# Two Helices on a Thermaceae Protein: A Minibinder, Mutation by Mutation

The target is a DUF4154 domain-containing protein from Thermaceae, and the binder is a small helical protein.

Target sequence: MRGGLRQWGALLAALAALAPGSLPARAQAPLPLGGDFRPHAQVLGREEEVQRFVAYRTQSLLLVGSTPPFGGLERLLAGKSLTVVTGEADRGALAWLQGARYSLRLLPGRVRGGFLLADDRYLIARQQERWLLLDHPPTVVAIKQQLLLALQGAGR

Starting binder: MKKRFKFFAKKPKETAEGLIDIINDFIDYLIEALQEGLSDQDFEEMEKEIDDAPYMSPGLKPLVKALLSLMRAVAKEVKQKKKEEKKKKKKK

Backbone model:
């Protein structure tokens, strides 16, 4: 177990950050979406609001794709962890992270679009000049679990 | 079927690309629900399209239905907030 966990890197540690002892990763058949948690969702109209939220309210970041949902994410990483899950064909599109420390996991092909998961709780995404901020742990955890399954199928 | 339901009518791949496409579609629809609202009939049509989609794998249907349930809950809260704002304005 010791060597196998280290070989999987920081990505598995970030993706496997489930509630201790209550949800083993390989035993999660039903998705915990739409339970008793009330979602809090809003659309922000200013990029600065999203940048401030990420800067001051988040610690563990998971970018899905190769394009951040807002500019300047690479300058907000002090004191934070970043994992990137993107496609093998998208590696060159990560040049904007050159010089930053992050963990990288690759899926076959191309991963279109970019959204950010934070702290097993937040989903942040962009549509034109609008930014979705979703605060709903069951949804974010379910998305991470599906990503983990996809990585296991591709990378093992 | 209407234009806004086209993505659910497409056969999603059972690959990582298909999963990401579903999540991106969900994000787009959630933003639309928050900004413009979707009617209960819109959600009923979407649920029927999901139930009637013989090509969607059994593993993806529960995820898509759960995301749709979340969208409905959010749209309901938006409608409730708008009613409360109108009620406050009428009190003056």
């Amino acid at each position: 177990m010791r060597g196998g966990l280290r070989q999987w890197g920081a990505l598995l540690a970030a993706l496997a950050a489930l509630a201790p002892g209550s949800l083993p990763a390989r035993a999660q058949a039903p998705l915990p979406l739409g339970g008793d948690f009330r979602p809090h969702a809003q659309v922000l109209g200013r990029e600065e609001e999203v940048q401030r939220f990420v800067a001051y309210r988040t610690q563990s970041l998971l970018l899905v794709g190769s394009t951040p949902p807002f500019g300047g994410l690479e300058r907000l990483l002090a004191g934070k962890s970043l994992t990137v899950v993107t496609g093998e064909a998208d590696r060159g599109a990560l040049a904007w992270l050159q010089g930053a420390r992050y963990s990288l996991r690759l899926l076959p092909g191309r991963v279109r679009g970019g959204f950010l998961l934070a702290d097993d709780r937040y989903l942040i995404a962009r549509q034109q000049e609008r930014w979705l901020l979703l605060d709903h742990p069951p949804t974010v955890v379910a998305i991470k679990q599906q990503l983990l399954l996809a990585l296991q199928g591709a990378g093992r | 079927m209407k234009k806004r339901f086209k993505f659910f009518a497409k056969k999603p791949k059972e690959t990582a690309e298909g999963l990401i496409d579903i999540i991106n579609d969900f994000i787009d629809y959630l933003i639309e629900a928050l900004q413009e609202g979707l009617s209960d009939q819109d959600f009923e049509e979407m649920e029927k399209e999901i139930d009637d989609a013989p090509y969607m794998s059994p593993g993806l249907k529960p995820l898509v239905k759960a995301l749709l349930s979340l969208m409905r809950a959010v749209a309901k809260e938006v409608k409730q907030k708008k009613k409360e704002e109108k009620k406050k304005k009428k009190k003056k």

Every gain, loss or standstill described here, like every structure, was computed by a model and not measured in a laboratory.

## Helix 3 and the target's Pro39 region

Round 1 tried A73V. Ala73 sits on the binder's helix 3, where it only grazed the target's Pro39. Where A73V was made, the binder's predicted affinity was preserved, so the starting design stayed as the reference. In the model, Val73 moved over to the target's His40 and the whole pose shifted. Binder Glu77 gained a hydrogen bond to His40, while binder Leu70 lost Pro39. That mixed exchange may be why the larger side chain brought no net change.

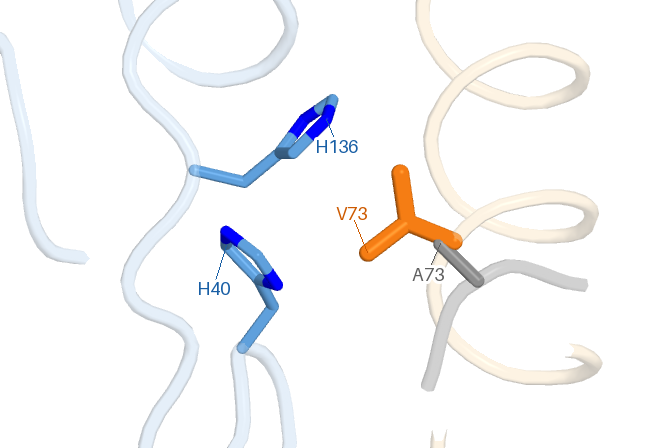
Close-up of A73V, with the old side chain gray, the new one orange and target residues His40 and His136 blue. Only one of the repeated predictions is pictured each time, with dashes for its possible hydrogen bonds; the text follows the consensus of the predictions, so the two can differ.

Round 2 combined I27W + P62L + L67H + V74H. On helix 1, Ile27 lay against the target's Phe115, Leu123 and Ala125. On helix 3, Val74 covered Ala41, Leu67 brushed Thr139, and Pro62 had no lasting contact. Checked in silico, the set looked like a severe downgrade, and the reference stood. The model could not place the altered binder reliably. Two histidines put polar groups where greasy side chains had been, a plausible cost, but the four changes cannot be separated.

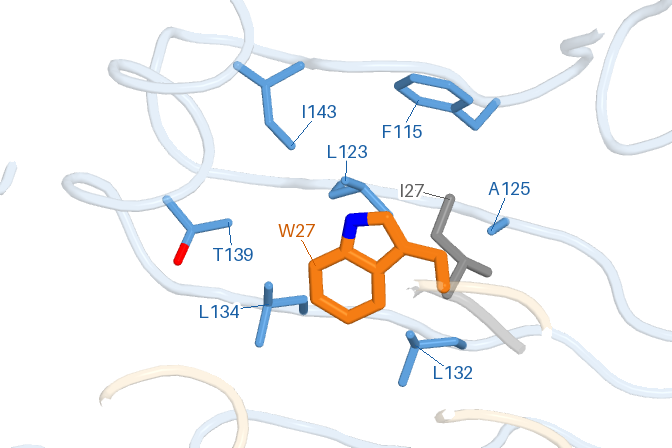
Close-up of I27W beside target residues Phe115, Leu123, Ala125, Leu132, Leu134, Thr139 and Ile143.

Round 3 tried E77L. Glu77, on helix 3, formed a salt bridge with the target's Arg38. Taken on its own, E77L appeared to be binding-neutral in the predictions, and the reference was kept. Leu77 gave up the charge pairing and rested on Pro39 instead. A greasy contact seems to have roughly paid for the lost salt bridge.

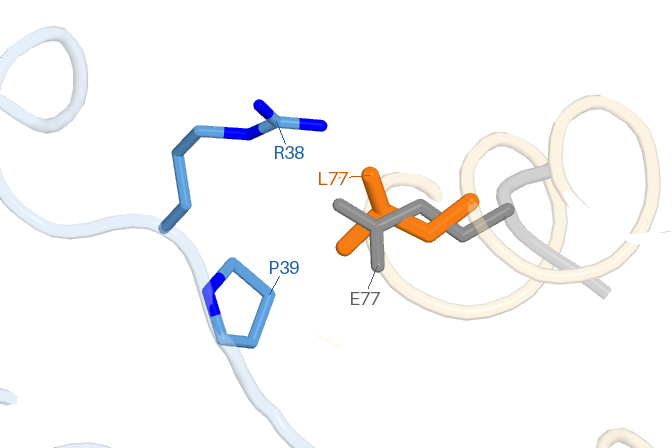
Close-up of E77L beside target residues Arg38 and Pro39.

## Helix 1 across the target's strands

Round 4 combined L19I + I23Y + Q35I + L63P. Three of these lie on helix 1: Leu19 touched the target's Gln146 and Leu147, Ile23 touched Phe115 and Ile143, and Gln35 lay along Arg130. Leu63, on helix 3, met Gln146. Introducing the set gave a steep predicted decline in binding, so the reference was unchanged. No trustworthy placement emerged. Proline tends to disrupt helices, which makes L63P one suspect, though nothing here isolates it.

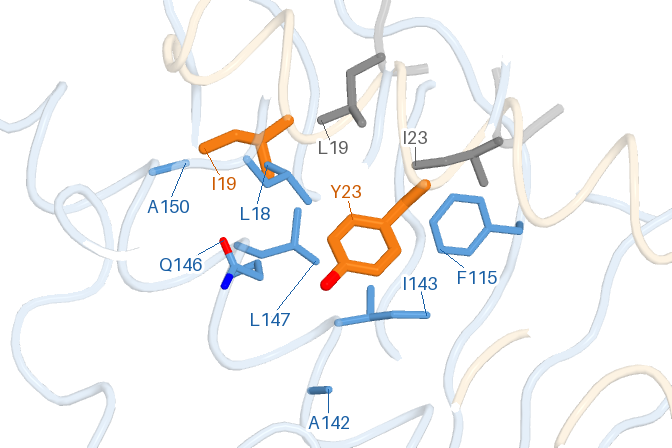
Close-up of L19I and I23Y beside target residues Leu18, Phe115, Ala142, Ile143, Gln146, Leu147 and Ala150.

Round 5 combined N24E + L30Y + L34I + P62V. On helix 1, the side chain of Asn24 hydrogen-bonded to the backbone of the target's Arg112, Leu30 covered Leu132, and Leu34 spanned Ala41, Gln42 and Val43. Pro62, on helix 3, still had no steady partner. Where these four were made, predicted affinity slipped, and the reference stayed. The model again gave no dependable pose, so there are no new contacts to explain the drop.

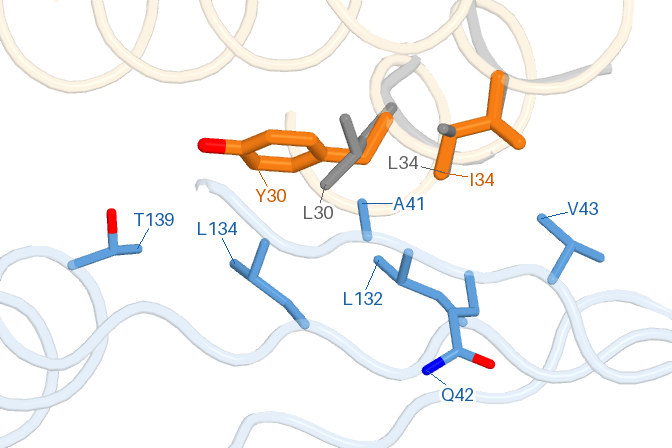
Close-up of L30Y and L34I beside target residues Ala41, Gln42, Val43, Leu132, Leu134 and Thr139.

Round 6 tried L34W, at the helix 1 position that lies over the target's Ala41, Gln42 and Val43. Checked in silico, L34W looked like a binder downgrade, and the reference held. Trp34 met the same three residues as leucine had. Elsewhere, binder Glu77 picked up contacts with Pro39 and His40, while Leu70 lost Pro39. The likely problem is bulk: tryptophan is much larger, yet it found no new partners.

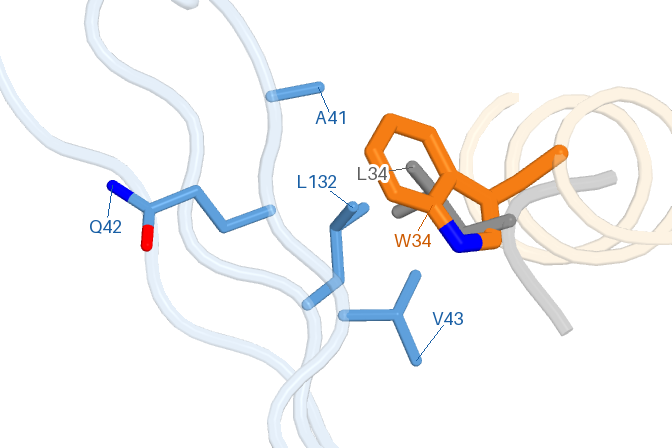
Close-up of L34W beside target residues Ala41, Gln42, Val43 and Leu132.

Round 7 tried I31F. Ile31, on helix 1, touched the target's Gln127 and Leu132. Taken on its own, I31F appeared to favor binding in the predictions, and the mutated design became the new reference. Phe31 reached Val43, Ala125, Arg126, Gln127, Arg130, Trp131 and Leu132. Glu77 also gained contacts with His40, though Leu70 lost Pro39. The larger aromatic side chain probably helped by covering more of the strand surface.

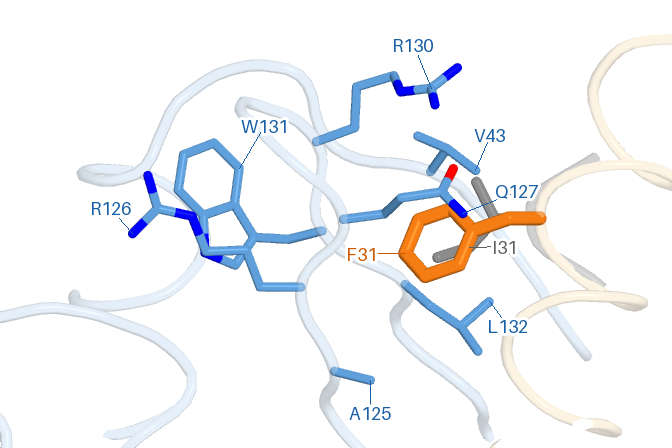
Close-up of I31F beside target residues Val43, Ala125, Arg126, Gln127, Arg130, Trp131 and Leu132.

## Helix 3 beside Gln146, and position 31

Round 8 tried L60I. Leu60, on helix 3, made only marginal contact with the target's Gln146. Introducing L60I gave a predicted decline in binding, so the reference kept Leu60. Ile60 touched Gln146 just as lightly, and the contacts offer no explanation.

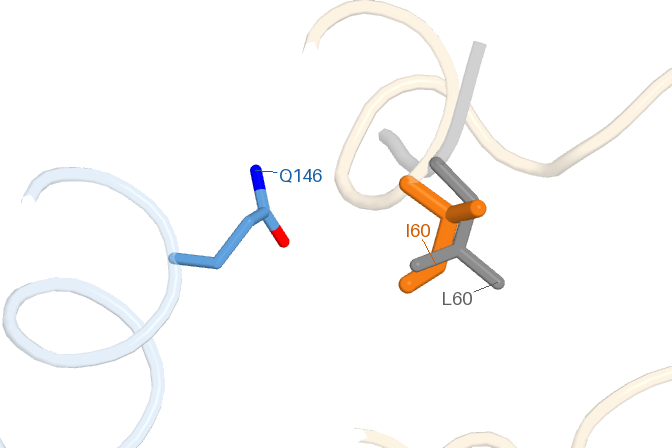
Close-up of L60I beside target residue Gln146.

Round 9 combined I23L + D28L + L63I + A66T. On helix 1, Ile23 lay against the target's Phe115 and Ile143, and Asp28 skimmed Gln127. On helix 3, Leu63 covered Ala142, Ile143 and Gln146, while Ala66 sat against Pro138 and Thr139 and hydrogen-bonded to Thr139 through its backbone. Where all four were made, predicted affinity fell sharply, and the reference stood. Leu23 and Leu28 kept the old contacts, but Ile63 retained only Gln146, Thr66 lost its partners, and Glu77 lost His40. Less contact along helix 3 may explain the fall, without singling out one mutation.

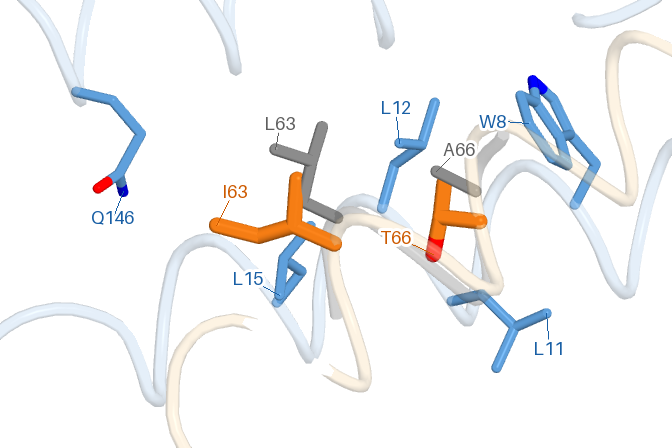
Close-up of L63I and A66T beside target residues Trp8, Leu11, Leu12, Leu15 and Gln146, with the old binder laid onto the new pose.

Round 10 combined A16E + L19M + F31I + A66V. Ala16, on helix 1, rested on the target's Leu107; Leu19 met Gln146 and Leu147; Phe31 had its broad strand contact; and Ala66 had its contacts with Pro138 and Thr139. Checked in silico, the set looked like a severe downgrade, and the reference was retained. The model found no reliable pose. F31I undid an earlier predicted gain, and A16E set a charge where alanine had met a greasy leucine, but their shares are unknown.

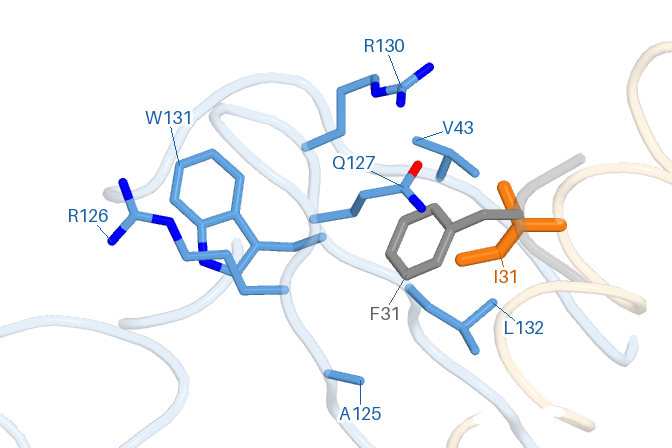
Close-up of F31I, laid onto the earlier pose, beside target residues Val43, Ala125, Arg126, Gln127, Arg130, Trp131 and Leu132.

Round 11 tried F31V, at the position where Phe31 covered the target's strands from Val43 to Leu132. Taken on its own, F31V appeared to disfavor binding in the predictions, so Phe31 stayed in the reference. Val31 kept only Gln127 and Leu132, although binder Ile27 gained Leu132. The smaller side chain probably covers too little.

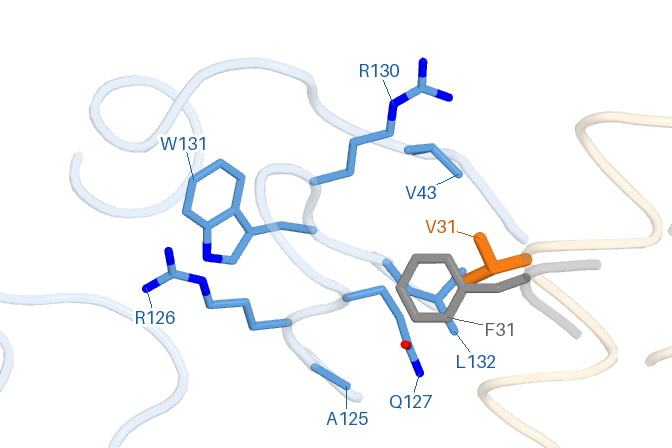
Close-up of F31V beside target residues Val43, Ala125, Arg126, Gln127, Arg130, Trp131 and Leu132.

## Helix 3 from Ala66 to Glu77

Round 12 tried S69H. Ser69 had a faint contact with the target's His136. Introducing S69H gave a predicted decline in binding, and the reference was unchanged. His69 had no steady partner. Binder Leu70 and Ala73 gained Pro39 while Glu77 lost His40, a trade that does not clearly account for the result.

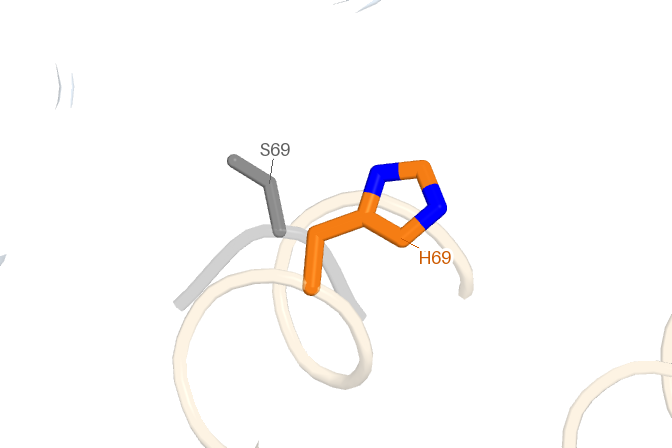
Close-up of S69H, with the old binder laid onto the new pose and no target residue near enough to draw.

Round 13 combined F26L + Q35D + A66G + E77D. Phe26, on helix 1, had no steady contact, and Gln35 hydrogen-bonded to the target's Arg130. On helix 3, Ala66 met Pro138 and Thr139, and Glu77 met Pro39 and His40. Where these were made, predicted affinity slipped, and the reference stayed. Asp35 did form a salt bridge with Arg130, but Gly66 and Asp77 lost their contacts as the pose shifted. Both are smaller than the residues they replaced, which may have left them short of the target.

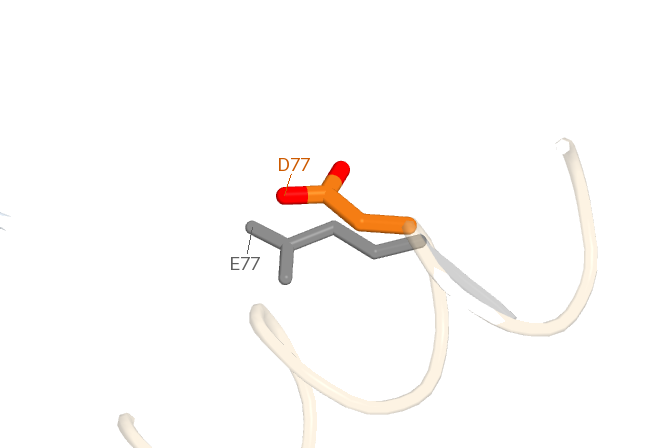
Close-up of E77D, with the old binder laid onto the new pose and no target residue near enough to draw.

Round 14 tried A75N. Ala75 lies on helix 3 and had no steady contact with the target. Checked in silico, A75N looked like a binder upgrade, and it was carried into the new reference. Asn75 still touched nothing on the target. The pose shifted, so that binder Phe26 reached Thr139 and Gln35 lay against Arg130, while Glu77 lost its hydrogen bonds to His40 and Leu63 lost Ile143. These contacts do not directly explain the gain.

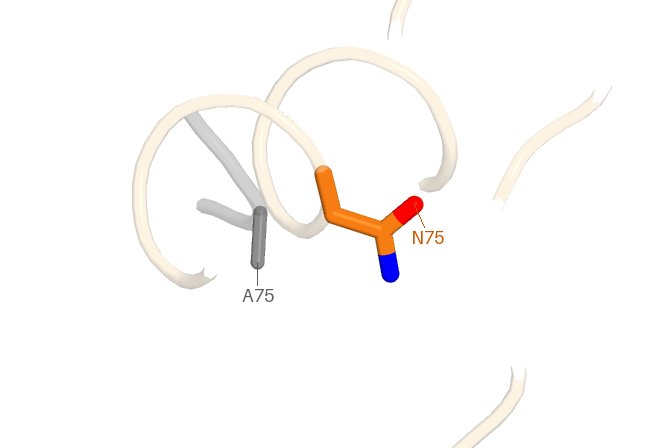
Close-up of A75N, with no target residue near enough to draw.

## Both helices around Phe115 and Ile143

Round 15 combined I23V + L60M + L63F + L70V. Ile23 touched the target's Phe115 and Ile143, Leu60 grazed Gln146, Leu63 covered Ala142 and Gln146, and Leu70 met Leu134, His136 and Thr139. Taken together, the four appeared to favor binding in the predictions, and all became part of the new reference. Val23 and Met60 kept their contacts, Phe63 added Ile143, and Val70 moved to Pro39. Phe26, Ala66 and Ala73 also gained Leu123, Leu31 and Leu33, respectively. Phenylalanine's larger surface may have helped, but no single mutation can claim the gain.

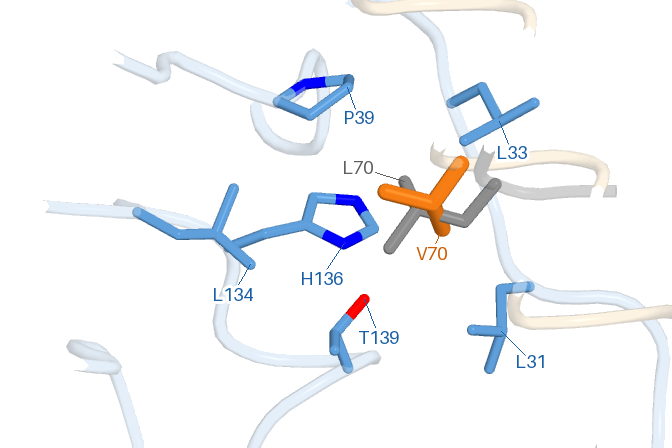
Close-up of L70V beside target residues Leu31, Leu33, Pro39, Leu134, His136 and Thr139.

Round 16 combined L19F + N24L + P62A + L67F. Leu19 touched the target's Gln146 and Leu147, Asn24 held the backbone of Arg112, Pro62 now rested on Gln28, and Leu67 brushed Thr139. Introducing the set gave a predicted decline in binding, and the reference stood. Phe19 and Phe67 both gained Ile143, but Leu24 swapped its hydrogen bond for Phe115, and Ala62 lost Gln28. Phe26, Phe63 and Ala66 each lost a contact too. The added greasy surface apparently did not repay those losses.

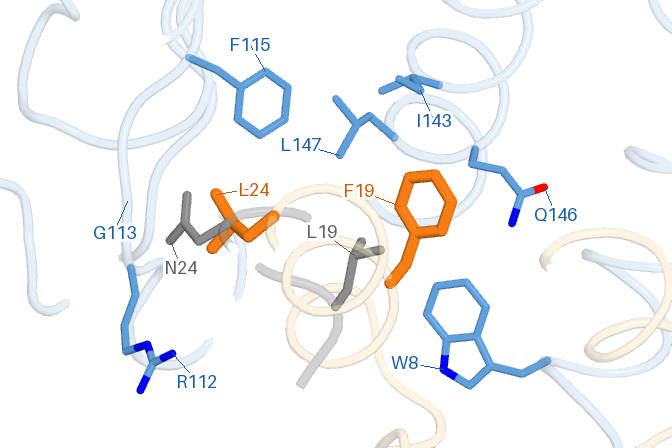
Close-up of L19F and N24L beside target residues Trp8, Arg112, Gly113, Phe115, Ile143, Gln146 and Leu147.

## The complete complex

The best design was the reference from round 15, carrying I23V + I31F + L60M + L63F + L70V + A75N. It was predicted to bind far better than the starting design.

Final binder: MKKRFKFFAKKPKETAEGLIDIVNDFIDYLFEALQEGLSDQDFEEMEKEIDDAPYMSPGMKPFVKALLSVMRAVNKEVKQKKKEEKKKKKKK

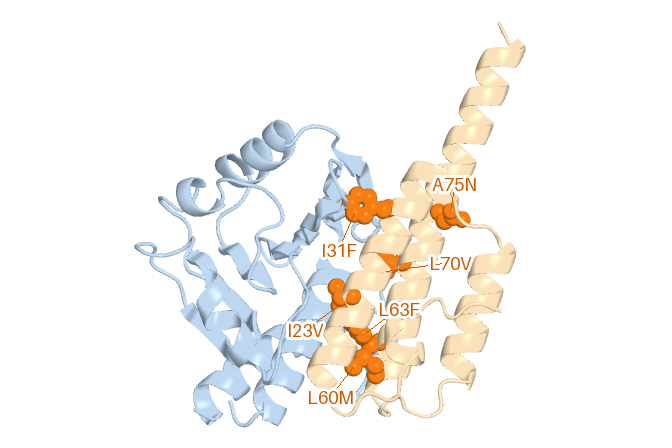
The whole final complex, with the target pale blue, the binder pale orange and the side chains that differ from the start shown as orange spheres.

## What this target wants from a binder

The predictions favor a greasy helix 1 against the target's strands. Position 31 gives the clearest lesson: phenylalanine outscored both isoleucine and valine, in keeping with its wider contact. Position 34 favors leucine over tryptophan. Leucine at 19 and 30, isoleucine at 27 and a compact isoleucine or valine at 23 also look suitable, though their alternatives were tried only in groups.

Helix 1 needs some polarity too. Asn24 holds the backbone of Arg112 and Gln35 meets Arg130; replacements for both appeared only in losing sets, so their individual value remains uncertain.

On helix 3, the predictions favor phenylalanine at 63 and valine at 70, with the caveat that they arrived together. Small alanine at 66 is a sensible default. Position 73 tolerated valine, and position 77 tolerated leucine in place of glutamate, at least in the starting design. Ile60 and His69 are best avoided, and Asn75 is worth keeping even though its benefit is unexplained.

More broadly, the predictions advise caution with proline inside helix 3, charge at position 16, and histidine at 67 or 74. Those warnings come from combined changes, so they are weaker than the lessons at 31 and 34.